The target is a PemK/MazF family toxin from a type II toxin-antitoxin system of Eubacteriales: MELHRYDIIEAELAYGTGSIQKKRRPYIIVSNEKGTANASIITVMPLTHIIKKQHLPVHGCLQAESETGLSMYSMILGEQPQTICKEEVIKKLGNVSDKKQRNNVNKVCFNTFFFGENIDWEEVLA

The starting design is a 65-residue minibinder with three helices: MKFTELVKKGMEGANLEKDDAEELLEALKATAKEYLKAGKSEEEVKAALMEVVDEFFEELNERAQ

Predicted starting complex, target first:
Amino acid sequence: MELHRYDIIEAELAYGTGSIQKKRRPYIIVSNEKGTANASIITVMPLTHIIKKQHLPVHGCLQAESETGLSMYSMILGEQPQTICKEEVIKKLGNVSDKKQRNNVNKVCFNTFFFGENIDWEEVLA
Amino acid sequence: MKFTELVKKGMEGANLEKDDAEELLEALKATAKEYLKAGKSEEEVKAALMEVVDEFFEELNERAQ
Repeated sequence: MELHRYDIIEAELAYGTGSIQKKRRPYIIVSNEKGTANASIITVMPLTHIIKKQHLPVHGCLQAESETGLSMYSMILGEQPQTICKEEVIKKLGNVSDKKQRNNVNKVCFNTFFFGENIDWEEVLA
Repeated sequence: MKFTELVKKGMEGANLEKDDAEELLEALKATAKEYLKAGKSEEEVKAALMEVVDEFFEELNERAQ
């Protein structure tokens, strides 16, 4: 199965803290094209149809479109990135092909990785 | 983590082109420097940086048309 960044995939991964339950749900691939094409592992973020705290910078939304294979308006849970093996992908549902939607995905990724760590401001003031 | 390294991590995660990434880095650094020198709290600085990121991606969306 060929996998690319922005692919919407279905996988059954561990869900929640300390969970022994697996839930089949949609995810979006956010690892870079070279990493996605050349590595056995990928980075994904889960999607949910439960729209809560939509204003958070680590949350982004995707439209339900034929291109994505999503049946409902969905929210990216950017705070829950997972690194998985490609073999854990059950099937590809679609791809986010719209440029504006891709930018929304990319913004969620920026916010997650930049604001998720303590920032040392010393370099800025030098 | 150093500010520049953290911006680079965010840019790599966001899959930005080189010129866009350099533009965002300069905007974030200038804003952070301005707010820190003005005595703003870390929370205020981060809020300002989130606004810079929002504006940057909004501008990218306008160019996508």

The site is largely helical, with a hydrophobic surface formed by target F110, F113, F114, F115, W121 and V124, accompanied by polar residues such as R5, N106, K107 and E117. All structures and effects on binding described here are computed, not measured. Each mutant is compared with the template, the best design so far, from which it is made.

## Mutant 1: K9R, L28I

Binder K9 lies against target F113 and forms a salt bridge with E117, while L28 touches target F110. Substituting both is predicted to diminish binding sharply. No reliable pose emerges, so it is unclear which of these conservative changes is responsible.

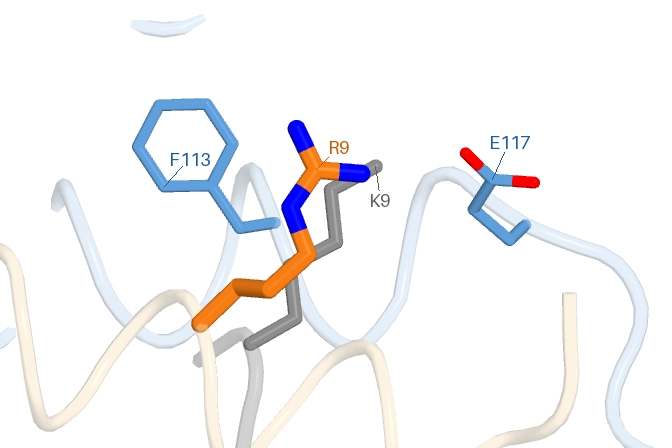
K9R beside target F113 and E117, with the old side chain gray, the new one orange and target residues blue. These views use one predicted model apiece and draw its polar contacts as dashes; the text counts only contacts that most of the models share.

## Mutant 2: L36A, Q65D

Binder L36 covers target W121, V124 and L125, and Q65 meets target K100. This mutant ranks far worse and cannot be placed with confidence. Alanine is probably too short to cover the hydrophobic patch.

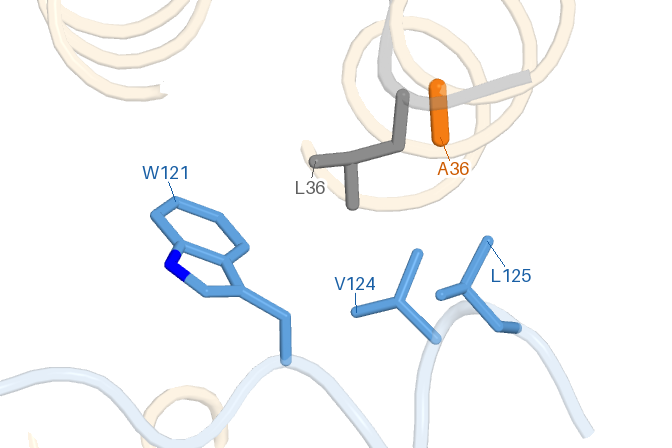
L36A near target W121, V124 and L125.

## Mutant 3: N15E, Q65E

Two binder loop residues, N15 and Q65, rest against target R5 and K100, respectively. Making both acidic is computed to be strongly unfavorable. Although glutamates might be expected to suit these basic partners, the pose is uncertain and offers no explanation.

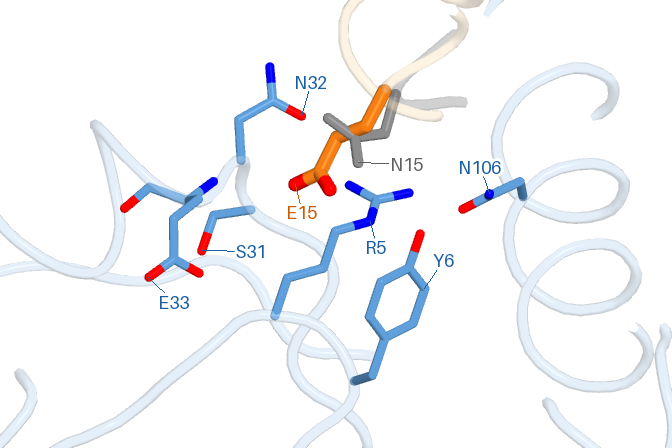
N15E near target R5, Y6 and E33.

## Mutant 4: A14F, N15K, V53I

Binder A14 sits against target N106 and F110, N15 against target R5, and V53 against target K107 and F110. A large predicted loss follows, with no dependable pose. Phenylalanine may overcrowd the alanine site, or lysine may repel R5.

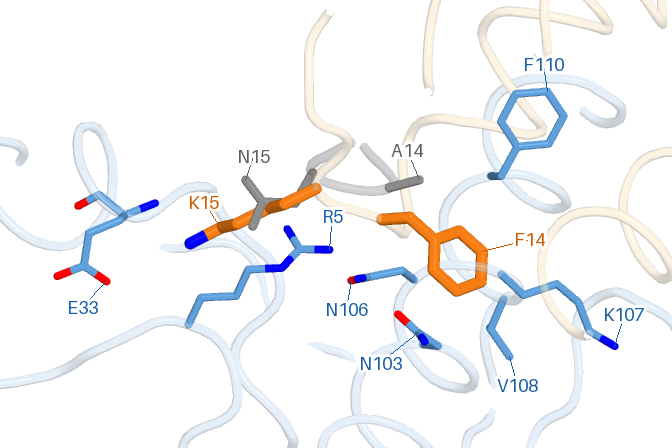
A14F and N15K with target R5, N106 and F110.

## Mutant 5: V7F, A14L, F57Y

Binder V7 touches target F114, while A14 and F57 both contact target N106 and F110. Enlarging all three ranks far worse and leaves the complex unresolved. These closely fitted positions may lack room for the added bulk.

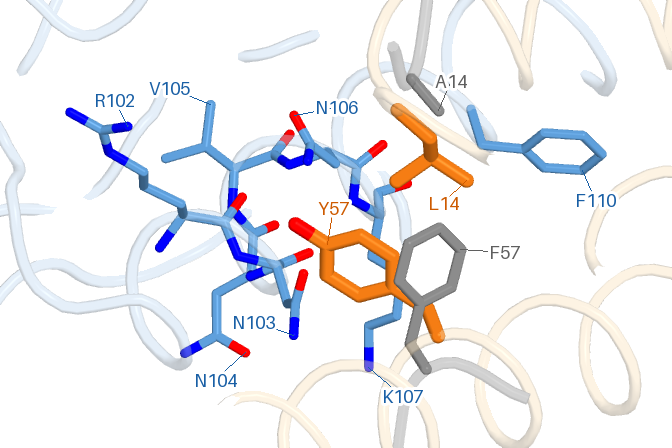
F57Y and A14L with target N103, N106, K107 and F110.

## Mutant 6: F3E, E42M

Binder F3 nestles among target F114, I119, W121 and V124, and E42 hydrogen bonds to target W121. The mutations are predicted to diminish binding greatly. No trustworthy pose results, but placing a charge among nonpolar groups and removing a hydrogen bond partner are both plausible costs.

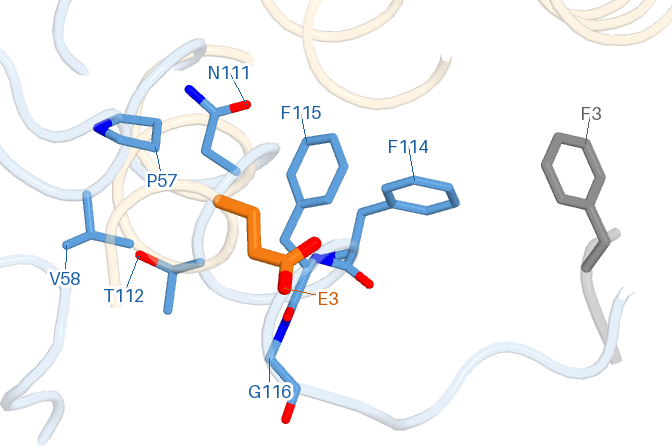
F3E with target F114 and F115.

## Mutant 7: M11E, N15Y

Binder M11 only grazes target F110, and N15 leans on target R5. The pair is computed to be highly unfavorable, and its placement is uncertain. A charge near F110 or a bulky ring in the loop could be responsible.

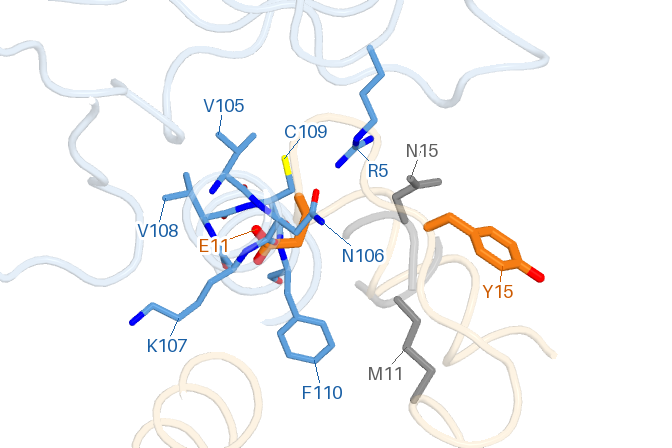
N15Y and M11E with target R5 and F110.

## Mutant 8: E12D, L28F, L49Y

Binder E12 makes a backbone hydrogen bond with target N32, L28 meets target F110, and L49 lies against target F114, F115 and W121. The predicted loss is large. New contacts cannot be assigned reliably, though rings may overfill the spaces that the leucines occupy.

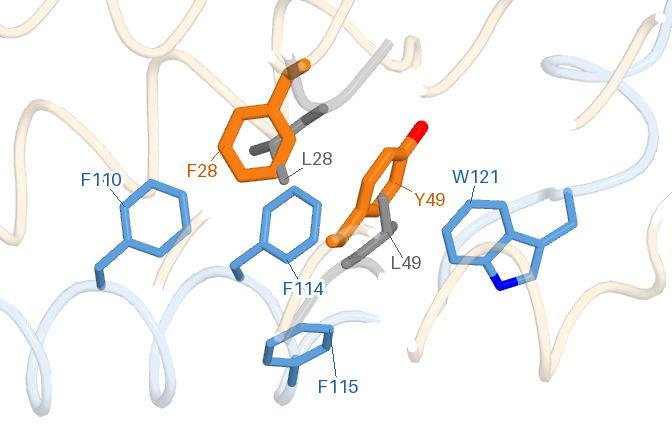
L49Y and L28F with target F110, F114, F115 and W121.

## Mutant 9: M1K, V7E, K46H

Binder M1 forms backbone hydrogen bonds with target N118 and D120, while V7 and K46 touch target F114 and F115, respectively. The mutant ranks far worse, without a credible pose. Burying glutamate against F114 is one likely penalty.

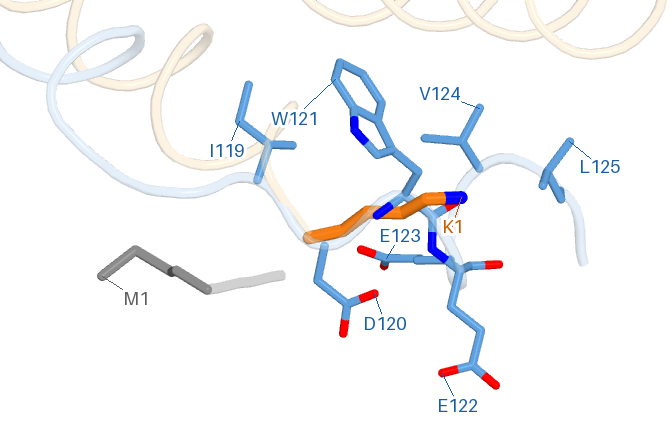
M1K near target I119, D120 and W121.

## Mutant 10: L6V, M50Q

Binder L6 contacts target F114, E117 and I119, and M50 contacts target P57 and F115. These mutations are predicted to boost binding, and both enter the template.

V6 and Q50 keep those partners, and Q50 adds a hydrogen bond to target N111. Binder M1 and K9 also settle against target E117, although helix 3 loses some packing against target K107 and N103. The new amide may help, as may a closer fit around the smaller valine.

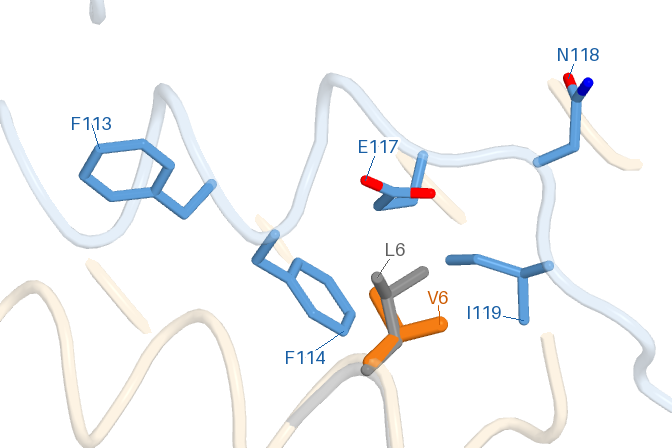
L6V with target F114, E117 and I119.

## Mutant 11: K29E, F57Q

Binder K29 brushes target V124, whereas F57 spans target N106, K107 and F110. The combination is computed to be strongly unfavorable. The binder adopts a different pose in which neither new residue holds a steady contact, suggesting that the phenyl ring helps seat helix 3.

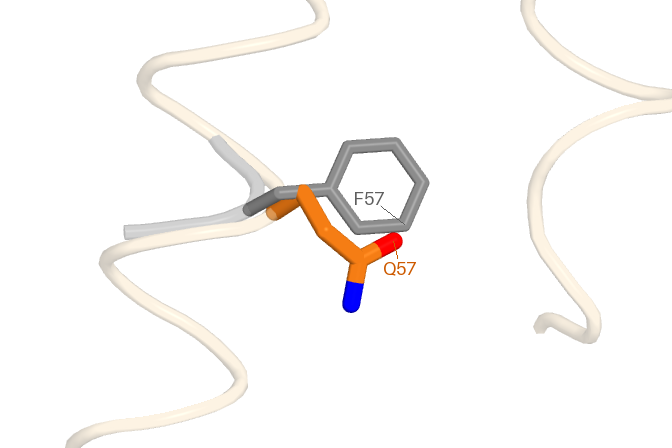
Close-up of the binder mutation F57Q.

## Mutant 12: F3R, E42I

Binder F3 still occupies the hydrophobic cluster around target W121, the hydrogen bond partner of binder E42. Replacing both brings a steep predicted loss and an undetermined pose. As in mutant 6, a charge at position 3 accompanies a nonpolar residue at 42, so either could be at fault.

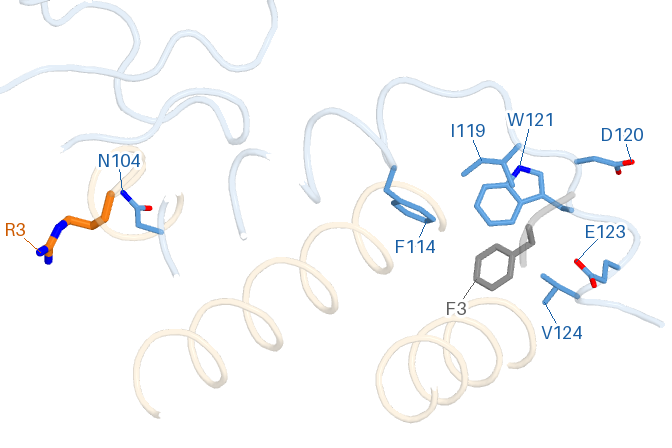
F3R with target F114, I119, W121 and V124.

## Mutant 13: M11A, G13L, E26N

Binder M11 skims target F110, G13 makes a backbone hydrogen bond with target R5, and E26 has no lasting target contact. This mutant ranks better and becomes the template.

L13 retains the backbone bond and reaches target F113, which binder M1 and V6 now also touch. A11 remains marginal, and N26 makes no steady contact. Fuller burial of F113 plausibly outweighs the loss of the binder's K9 salt bridge and Q50 hydrogen bond.

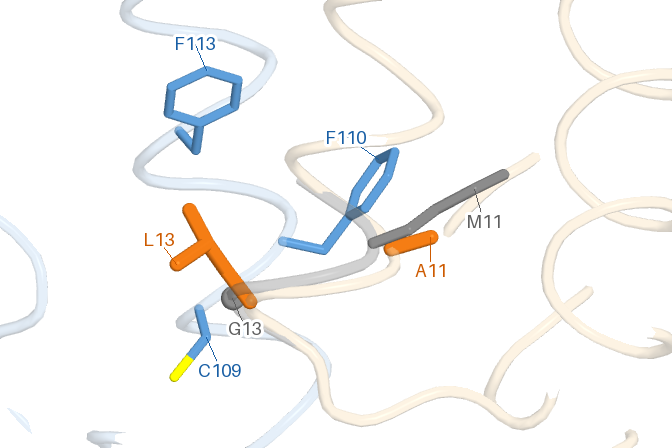
G13L and M11A with target C109, F110 and F113.

## Mutant 14: Q50L, V53F, A64V

Along binder helix 3, Q50 meets target P57 and F115, V53 meets target F110, and A64 meets target K99. Predicted binding diminishes greatly. F53 still touches F110, but L50 and V64 disengage, and binder L28 and F57 lose F110. The large ring may wedge its neighbors away.

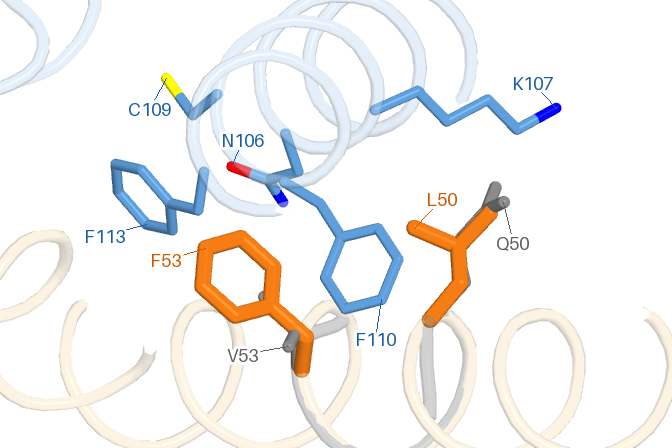
V53F and Q50L with target K107, F110 and F113.

## Mutant 15: V53I, E62R

Binder V53 rests on target F110, while E62 has no persistent target partner. The result is a predicted gain, and both mutations are kept.

I53 reaches target F110, F114 and F115, although binder L49 loses F115. Since R62 makes no steady contact, isoleucine's extra carbon is the likelier contributor. V53I also appears in mutant 4, whose predicted loss may therefore stem from its other mutations.

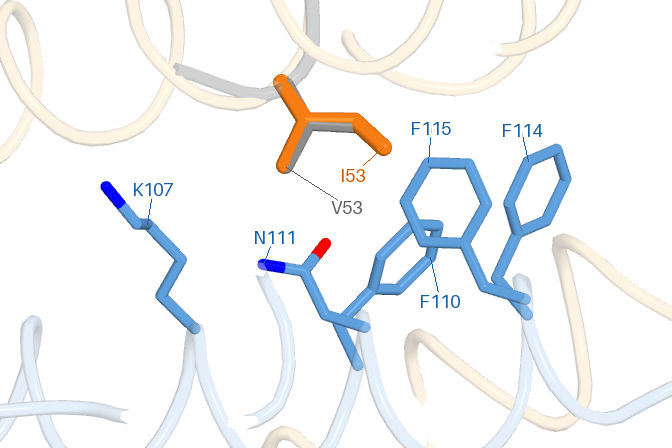
V53I with target F110, F114 and F115.

## Mutant 16: K2L, V45I, F57W

Binder K2 lightly touches target D120 and E123, V45 abuts target W121, and F57 lies along target N103, N106 and K107. The mutant ranks far worse and yields no convincing pose. Extra bulk at 45 or 57 may prevent helix 3 from seating.

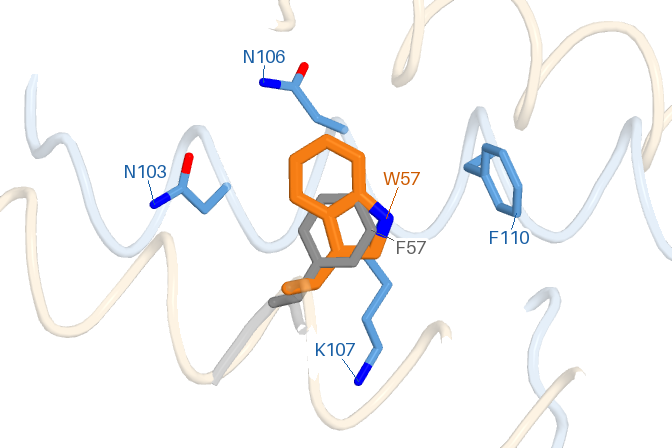
F57W with target N103, N106, K107 and F110.

## Mutant 17: L13Y, L24Y, L36M

Binder L13 contacts target F113, L24 contacts target F110, and L36 covers target W121, V124 and L125. Exchanging these leucines is computed to be unfavorable, so the template stands.

Y13 adds contacts with target V30, M45 and C109, and Y24 and M36 keep their partners, but binder A32 loses target W121. The contacts do not readily explain the outcome.

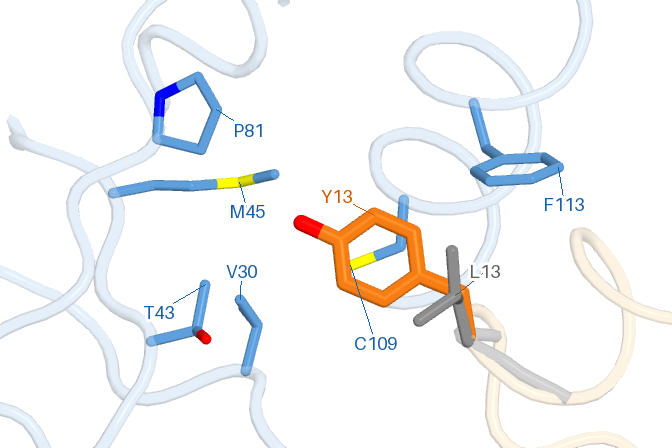
L13Y with target V30, M45, C109 and F113.

## What the target favors

Mutant 15 is the best design overall and ranks far better than the start, carrying L6V, M11A, G13L, E26N, M50Q, V53I and E62R: MKFTEVVKKGAELANLEKDDAEELLNALKATAKEYLKAGKSEEEVKAALQEVIDEFFEELNRRAQ

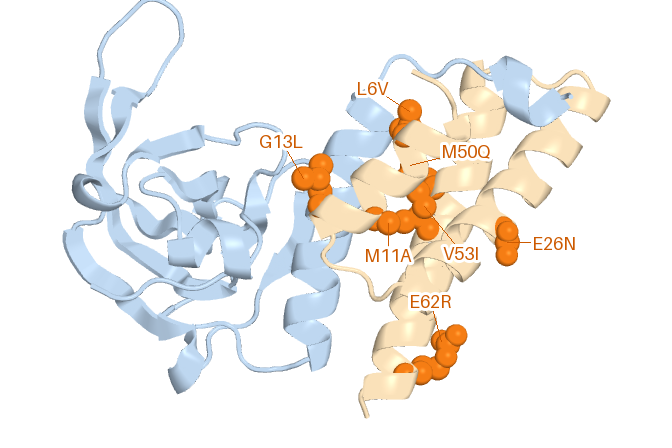
The final complex, with the target pale blue, the binder pale orange and side chains that differ from the start as orange spheres.

The predictions favor closely fitted hydrophobic coverage of the target's aromatic residues. On binder helix 1, this means phenylalanine at 3, compact side chains at 6, 7 and 14, and leucine at 13 against target F113. Binder L24 and L28 cover target F110, while L36, V45 and L49 surround target W121. Isoleucine suits position 53, and phenylalanine suits 57.

Polar contacts complete the modelled interface. Binder M1 and F3 bond to the target backbone, and binder T4, N15, E42, D54 and N61 pair with target E123, Y6, W121, K107 and N103, respectively.

The predictions disfavor charge at binder positions 3 and 7, truncation at 36, larger residues at 14, and rings at 28, 49 or 53. Because every mutant combines several mutations, these individual preferences remain inferences.